# Shaping a Minibinder Against a LysR Family Regulator

A phenylalanine, its aromatic ring next to a charged glutamate on a helix, marks the site studied here. The target is a LysR family transcriptional regulator from Alphaproteobacteria, possibly a single domain of it, and the binder has 67 residues.

Target sequence: MEMFQVRYVLAAAKMLNFTKAATDCNVSQPALTKAVKTLEGELGAPLFHREGKRVLLSEFGRSILPHLQQIMQEAMQPGRHPFARA

Starting binder: MEEEREVIVILSVRKKNGLAALPAKARGTKEEAERAIRKAFEEAKEKYEVDEEVLKRFEKQLEKALN

A model of the two together, with the target as the first chain:
């Protein structure tokens, strides 16, 4: 699980639109979609569903989102790095 | 002297209406963190349905988190 994958998923959950999320992250939509799919594969379930043209969080996506937010917040705090250094 | 690290694993486990996230977090040396995460996973097996795919994902996530 890479931090850029977490950032892209959080943007997608915020925007509920992969094109807008990609713009927000300053990346292409295919790059954002690939990162999201890679994380979904690692976690073993979809984080998003499509209903027609709408993007929605899956039940699993809703359950994991607070944990991803906490991971991102901890990575941004001084002295609290997910990959701690000596 | 071995550095402490924070190891986080997030599993998809089966519950009443599908899958839910099960976070497991531990802090310590590599060995201490692995032991704690594995203990949490064994406890989760008592509450949730854990099939071979969940087990494979757990092992893969843990290996990546410890490297």
């Amino acid at each position: 699980m890479e931090m850029f994958q977490v950032r892209y998923v959080l943007a997608a959950a915020k925007m509920l639109n992969f094109t807008k999320a990609a713009t927000d992250c300053n990346v292409s939509q295919p790059a954002l979609t690939k990162a999201v799919k890679t994380l979904e594969g690692e976690l073993g379930a979809p984080l998003f569903h499509r209903e027609g043209k709408r993007v929605l969080l899956s039940e699993f996506g809703r359950s994991i989102l607070p944990h991803l937010q906490q991971i991102m917040q901890e990575a941004m705090q001084p002295g609290r790095h997910p990959f701690a250094r000596a | 002297m071995e550095e402490e690290r924070e190891v986080i694993v997030i599993l998809s486990v089966r519950k009443k209406n599908g899958l839910a996230a099960l976070p497991a977090k531990a802090r310590g040396t590599k060995e201490e963190a692995e032991r704690a995460i594995r203990k949490a996973f064994e406890e989760a097996k008592e509450k949730y349905e854990v099939d071979e795919e969940v087990l494979k994902r757990f092992e893969k996530q843990l290996e990546k988190a410890l490297n």

Every structure and outcome below is a computed prediction, and none is a binding measurement. Each design makes substitutions in the parent, the best binder so far. The starting binder has no reliably predicted position on the target.

## Design 1: L19F

Carrying L19F, the binder is probably a stronger binder than its parent. It now docks, with Phe19 on its second strand lying against target Ala45 and Phe60. The broad ring plausibly covers this nonpolar patch better than leucine. This design becomes the parent.

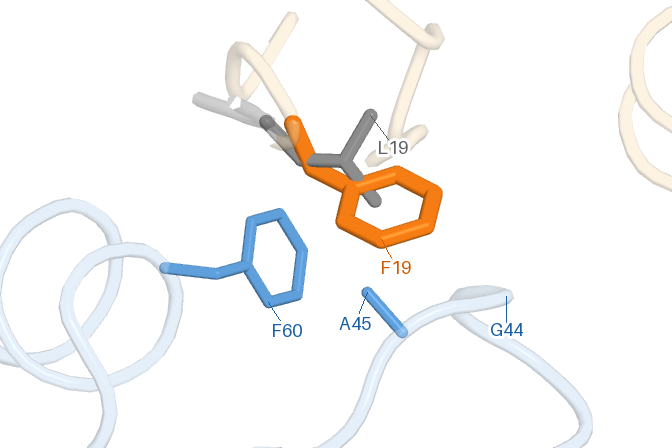
L19F beside target Gly44, Ala45 and Phe60, with the old side chain gray, the new one orange and target residues blue. Only one of the repeated predictions is pictured each time, with dashes for its possible hydrogen bonds; some don't hold up in repeat predictions, and the text doesn't count them.

## Design 2: S12A + P23Y

The S12A + P23Y variant, modelled with the target, appears to bind much more strongly. On the first strand, Ser12 hydrogen-bonds to the target backbone at Leu43 and Gly44. Ala12 instead bonds backbone to backbone with target Leu43 and nestles against Gly44, Ala45 and Phe60, a fit that seems suited to a small methyl group. On the second strand, Tyr23 inherits proline's contact with target His67 and offers it an aromatic ring.

Binder Lys25 gains a salt bridge to target Glu74, and binder Arg57 a hydrogen bond to the target's Gly41 backbone, although Phe19 leaves target Phe60. Both substitutions are carried forward.

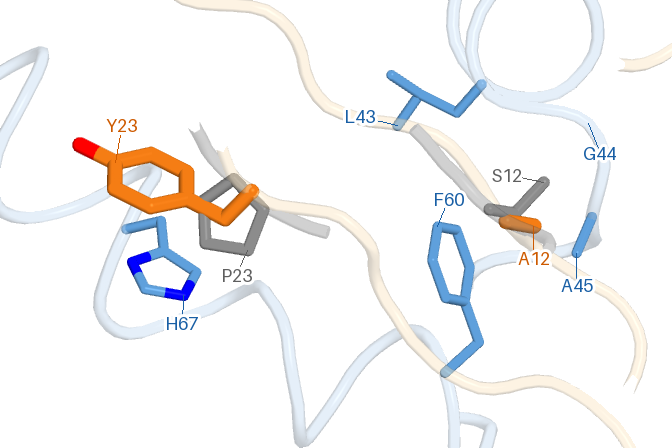
S12A + P23Y with target Leu43, Gly44, Ala45, Phe60 and His67.

## Design 3: L11F + N17D

Following L11F + N17D, the binder is expected to bind far less tightly, and it no longer docks reliably. In the parent, first-strand Leu11 grazes target Glu42, Leu43 and Phe60, while loop residue Asn17 brushes target Glu59. A rigid ring may crowd the strand, or aspartate may repel the glutamate. The parent stays.

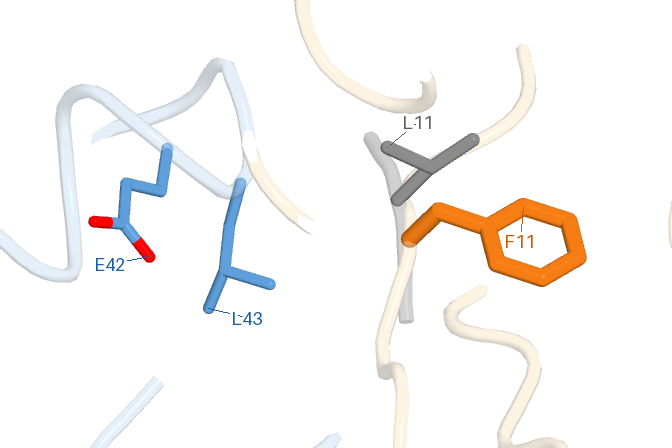
L11F near target Glu42 and Leu43.

## Design 4: I10V + N17D

The calculations indicate that I10V + N17D disfavors complex formation. First-strand Val10 still meets target Leu43 and Ile64 but, being smaller than isoleucine, may fill the space less well. Asp17 remains at the fringe of target Glu59, which gains a salt bridge from binder Lys15. Neither substitution is kept.

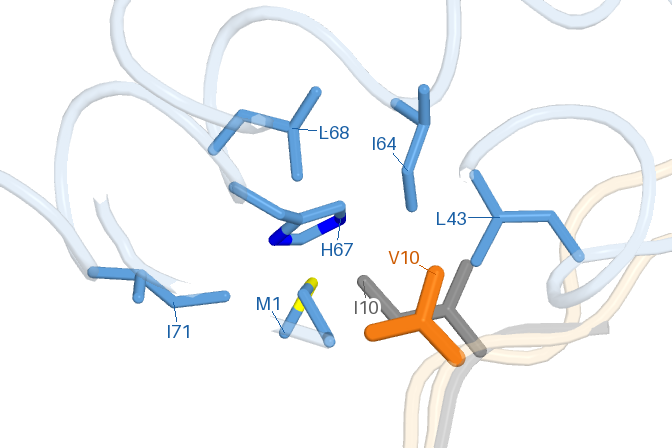
I10V among target Met1, Leu43, Ile64, His67, Leu68 and Ile71.

## Design 5: Y23M + K25M + A33V

Where Y23M + K25M + A33V is made, predicted affinity falls sharply. Met23 still touches target His67 but lacks a ring, and neutral Met25 forfeits the second strand's salt bridge to target Glu74. Position 33, on the binder's first helix, has no lasting target contact. Any of these could contribute, and the parent stands.

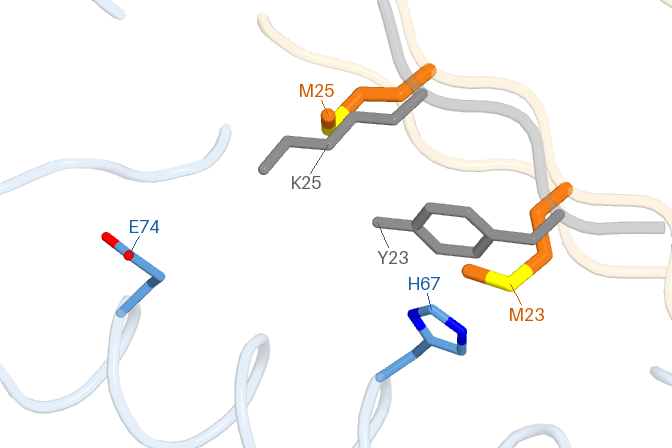
Y23M + K25M with target His67 and Glu74.

## Design 6: A12S + Y23E

As a variant of the parent, A12S + Y23E is a far weaker binder in the model, with no dependable placement. Polar side chains replace both the methyl group against target Gly44, Ala45 and Phe60 and the ring against target His67. Serine at 12 does allow docking in Design 1, so its effect seems to depend on context. The pair is discarded.

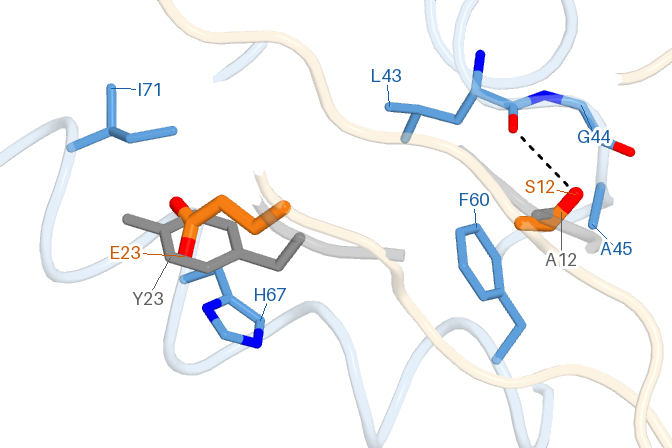
A12S + Y23E with target Leu43, Gly44, Ala45, Phe60, His67 and Ile71.

## Design 7: I8V + L11Y + A12P

With I8V + L11Y + A12P, the binder is probably much weaker, and its docking becomes uncertain. All three lie on the first strand. Valine shortens the side chain that meets target Ile71, and tyrosine adds bulk near target Leu43. Proline has no backbone NH and may disrupt position 12's hydrogen bond with that leucine. The parent is retained.

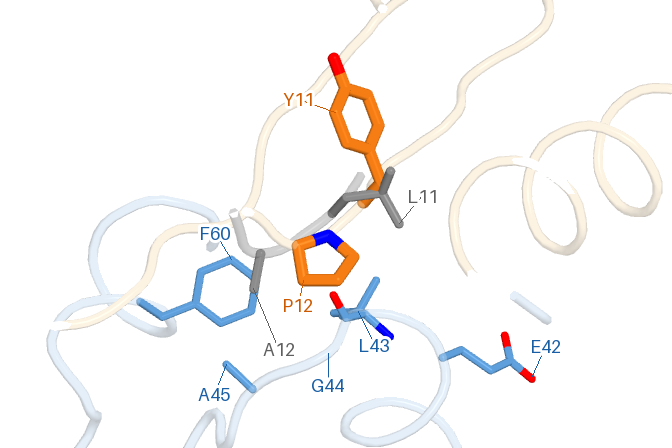
A12P + L11Y laid onto the parent's pose, with target Glu42, Leu43, Gly44, Ala45 and Phe60.

## Design 8: Y23E

Modelled in the complex, Y23E seems to be a weaker binder. Glu23 keeps contact with target His67 and even hydrogen-bonds to it, while binder Phe19 replaces Ala21 against target Phe60. The new bond apparently cannot repay the loss of the ring, so tyrosine stays. The drop is milder than in Design 6, suggesting that A12S adds harm there.

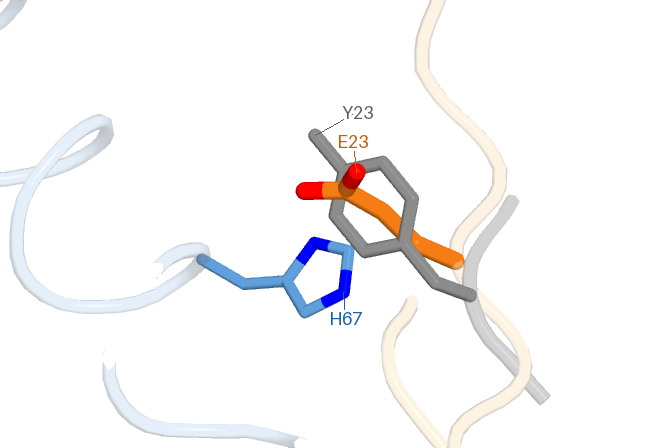
Y23E beside target His67.

## Design 9: A12N + Q61E + K64R

After A12N + Q61E + K64R, binding is expected to be far looser, and no reliable complex emerges. Asparagine may be too large and polar for alanine's niche. On the parent's second helix, Gln61 hydrogen-bonds to the backbone of target Glu42, and Lys64 pairs with its charge. Arginine preserves the positive charge, but Glu61 could repel that glutamate. None is adopted.

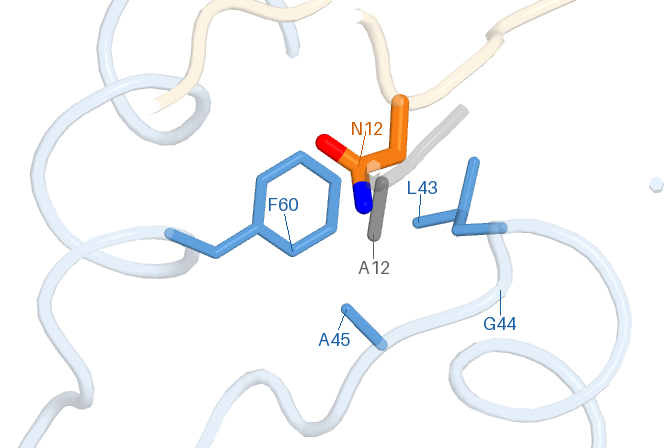
A12N with target Leu43, Gly44, Ala45 and Phe60.

## Design 10: Y23T + R57Y

By calculation, Y23T + R57Y strongly disfavors the complex, leaving the binder's position unresolved. Threonine offers target His67 much less surface. Tyrosine displaces the flexible second-helix arginine that reaches the target's Gly41 backbone and rests on Gly44. Their effects cannot be separated, and the parent remains.

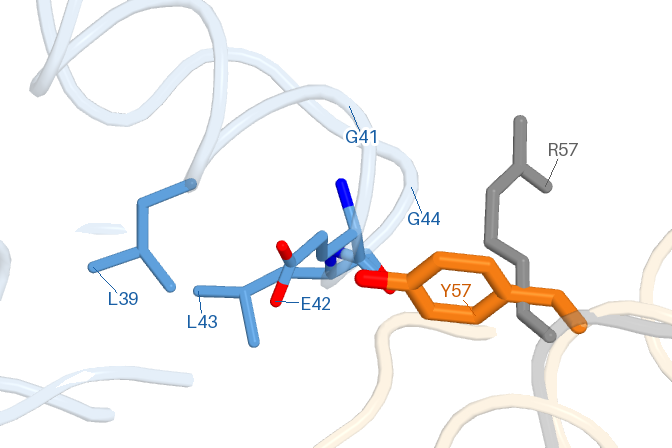
R57Y laid onto the parent's pose, with target Leu39, Gly41, Glu42, Leu43 and Gly44.

## Design 11: I8L + N17W + A21R

With I8L + N17W + A21R, modelled affinity slips. Leu8 still meets target Ile71, while Trp17 finds no lasting partner. Second-strand Arg21 trades alanine's contact with target Phe60 for Ser63, Ile64 and a hydrogen bond to His67. Binder Ile10 loses target Ile64, perhaps crowded out by the arginine. The set is dropped.

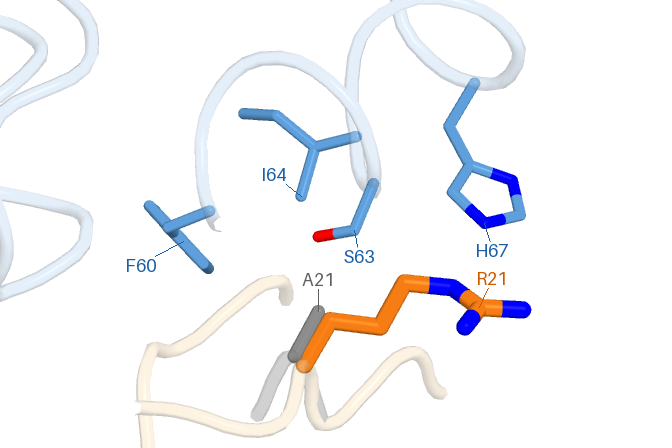
A21R with target Phe60, Ser63, Ile64 and His67.

## Design 12: L11M + A21P + L22F

Relative to the parent, L11M + A21P + L22F is a stronger predicted binder. Flexible Met11 settles against target Leu43, which leucine only skims. Compact Pro21 shifts from target Phe60 to Ser63 and Ile64, while its neighbor Phe22 has no lasting target contact.

Binder Ile10 now also reaches target Leu68 and Ile71, and Lys15 pairs with target Glu59. Ala12 loses target Ala45, and Arg57 loses its bond to target Gly41. Closer nonpolar packing may explain the gain, though no single substitution can be credited. This design becomes the parent.

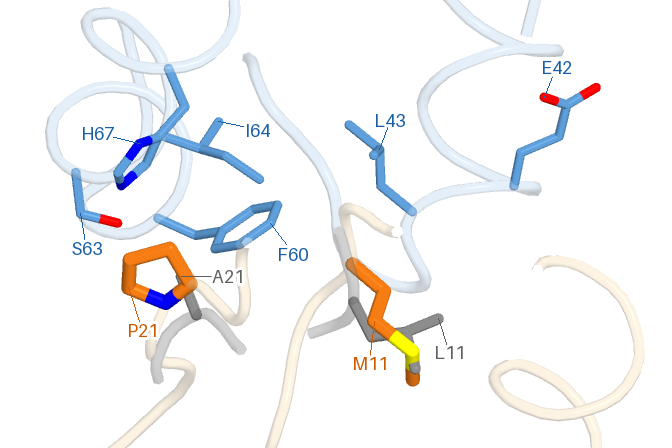
A21P + L11M with target Glu42, Leu43, Phe60, Ser63, Ile64 and His67.

## Design 13: N17D + E31K

Carrying N17D + E31K, the binder probably binds about as well as its parent, which is kept. Neither Asp17 nor first-helix Lys31 holds a target contact. Binder Lys15 loses its bridge to target Glu59, and Ile10 gains target His67. This tolerance of N17D casts suspicion on L11F and I10V in Designs 3 and 4, although the parent differs.

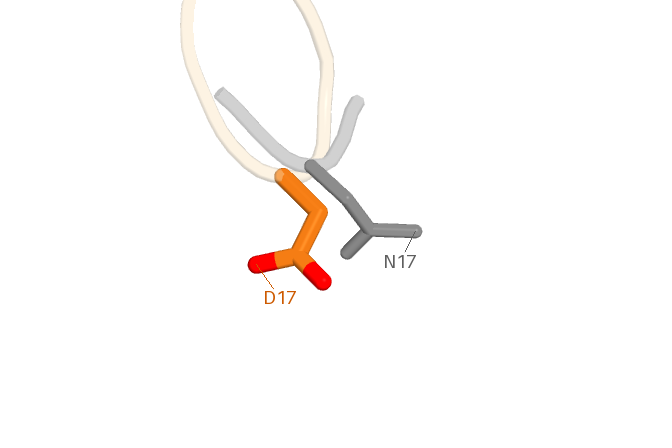
N17D, with no target residue close enough to be drawn.

## Design 14: E6L + F19V + Q61S

The modelled E6L + F19V + Q61S variant appears weaker. First-strand Glu6 pairs with target Arg80, whereas Leu6 meets target Phe83. Val19 keeps target Phe60 but loses Ala45, and Ser61 exchanges the backbone bond to target Glu42 for one to Ala86. Binder Ile10 also loses target Leu68 and Ile71. New contacts with the target's tail seem a poor trade, and the parent stays.

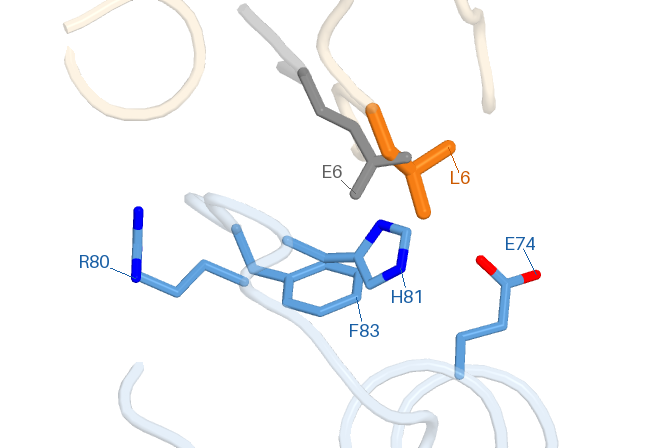
E6L with target Glu74, Arg80, His81 and Phe83.

## Design 15: A12M + F19Y + R57V

Following A12M + F19Y + R57V, the binder is predicted to bind far less tightly and has no trustworthy placement. Methionine may overfill the space by target Gly44 and Phe60, and Tyr19 brings a hydroxyl to a nonpolar patch. Valine lacks Arg57's reach toward target Leu43 and Gly44. All three are set aside.

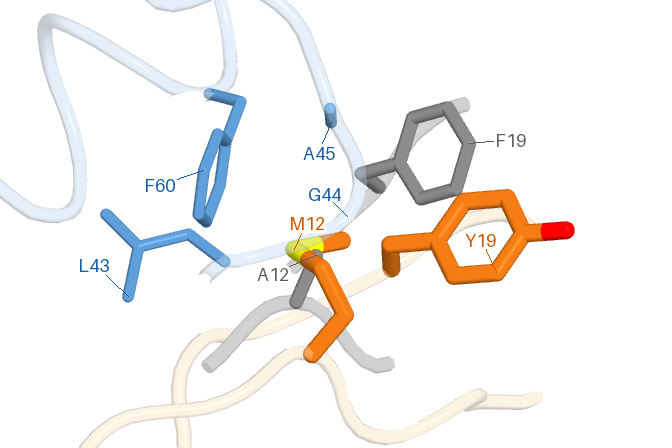
A12M + F19Y with target Leu43, Gly44, Ala45 and Phe60.

## Design 16: E6N + K64R

The calculations indicate that E6N + K64R is roughly neutral toward complex formation. Asn6 loses the salt bridge to target Arg80 but also escapes the like charge of target Glu74. Binder Arg64 pairs with target Glu42, which lysine only brushes in this parent. These changes may offset one another, and the parent is kept.

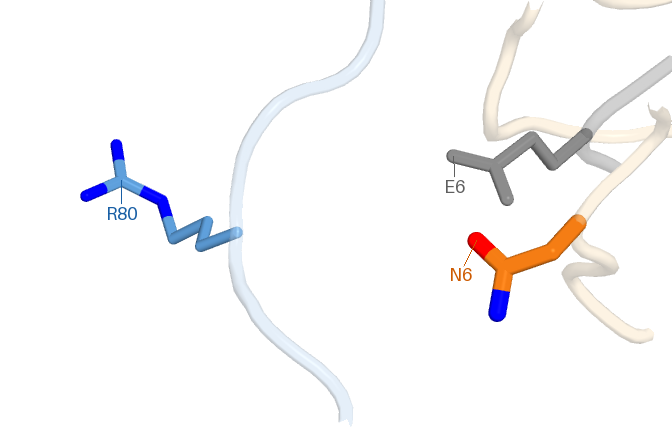
E6N near target Arg80.

## What the Target Favors

Design 12 is the best overall. It carries L11M + S12A + L19F + A21P + L22F + P23Y, docks confidently and is predicted to bind far better than the start.

Final binder: MEEEREVIVIMAVRKKNGFAPFYAKARGTKEEAERAIRKAFEEAKEKYEVDEEVLKRFEKQLEKALN

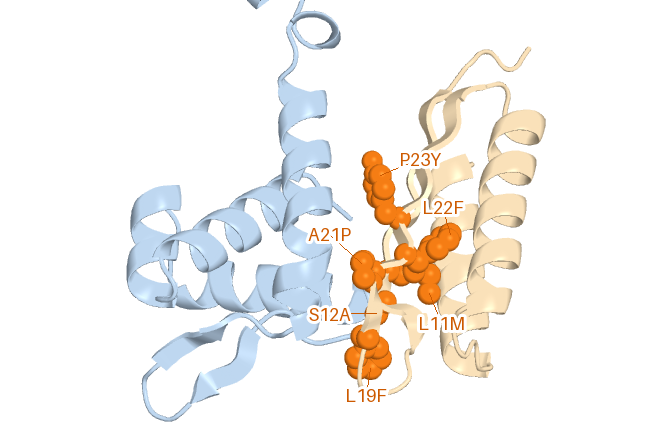
The final complex, with the target pale blue, the binder pale orange and side chains that differ from the start as orange spheres.

The predictions favor two largely nonpolar strands laid against the target's helices. On the first, Ile8 meets target Ile71, Ile10 sits among target Leu43, Ile64, Leu68 and Ile71, and flexible Met11 touches target Leu43. Position 12 appears to need a small residue, preferably alanine, whose backbone can bond to that leucine. On the second strand, the models favor Phe19 against target Ala45 and Phe60, compact Pro21 against target Ser63 and Ile64, and aromatic Tyr23 against target His67 and Ile71.

Around this core, binder Lys25 pairs with target Glu74, Arg57 lies along target Leu43 and Gly44, and Gln61 bonds to the target's Glu42 backbone. The salt bridges from binder Glu6 and Lys15 seem more dispensable.

The predictions argue against glutamate at binder position 23. Less directly, since other substitutions accompany them, they also disfavor other nonaromatic replacements of Tyr23, rings at 11, proline or larger residues at 12, and smaller side chains at 10 and 19. An added hydrogen bond or salt bridge is not expected to make up for lost nonpolar packing.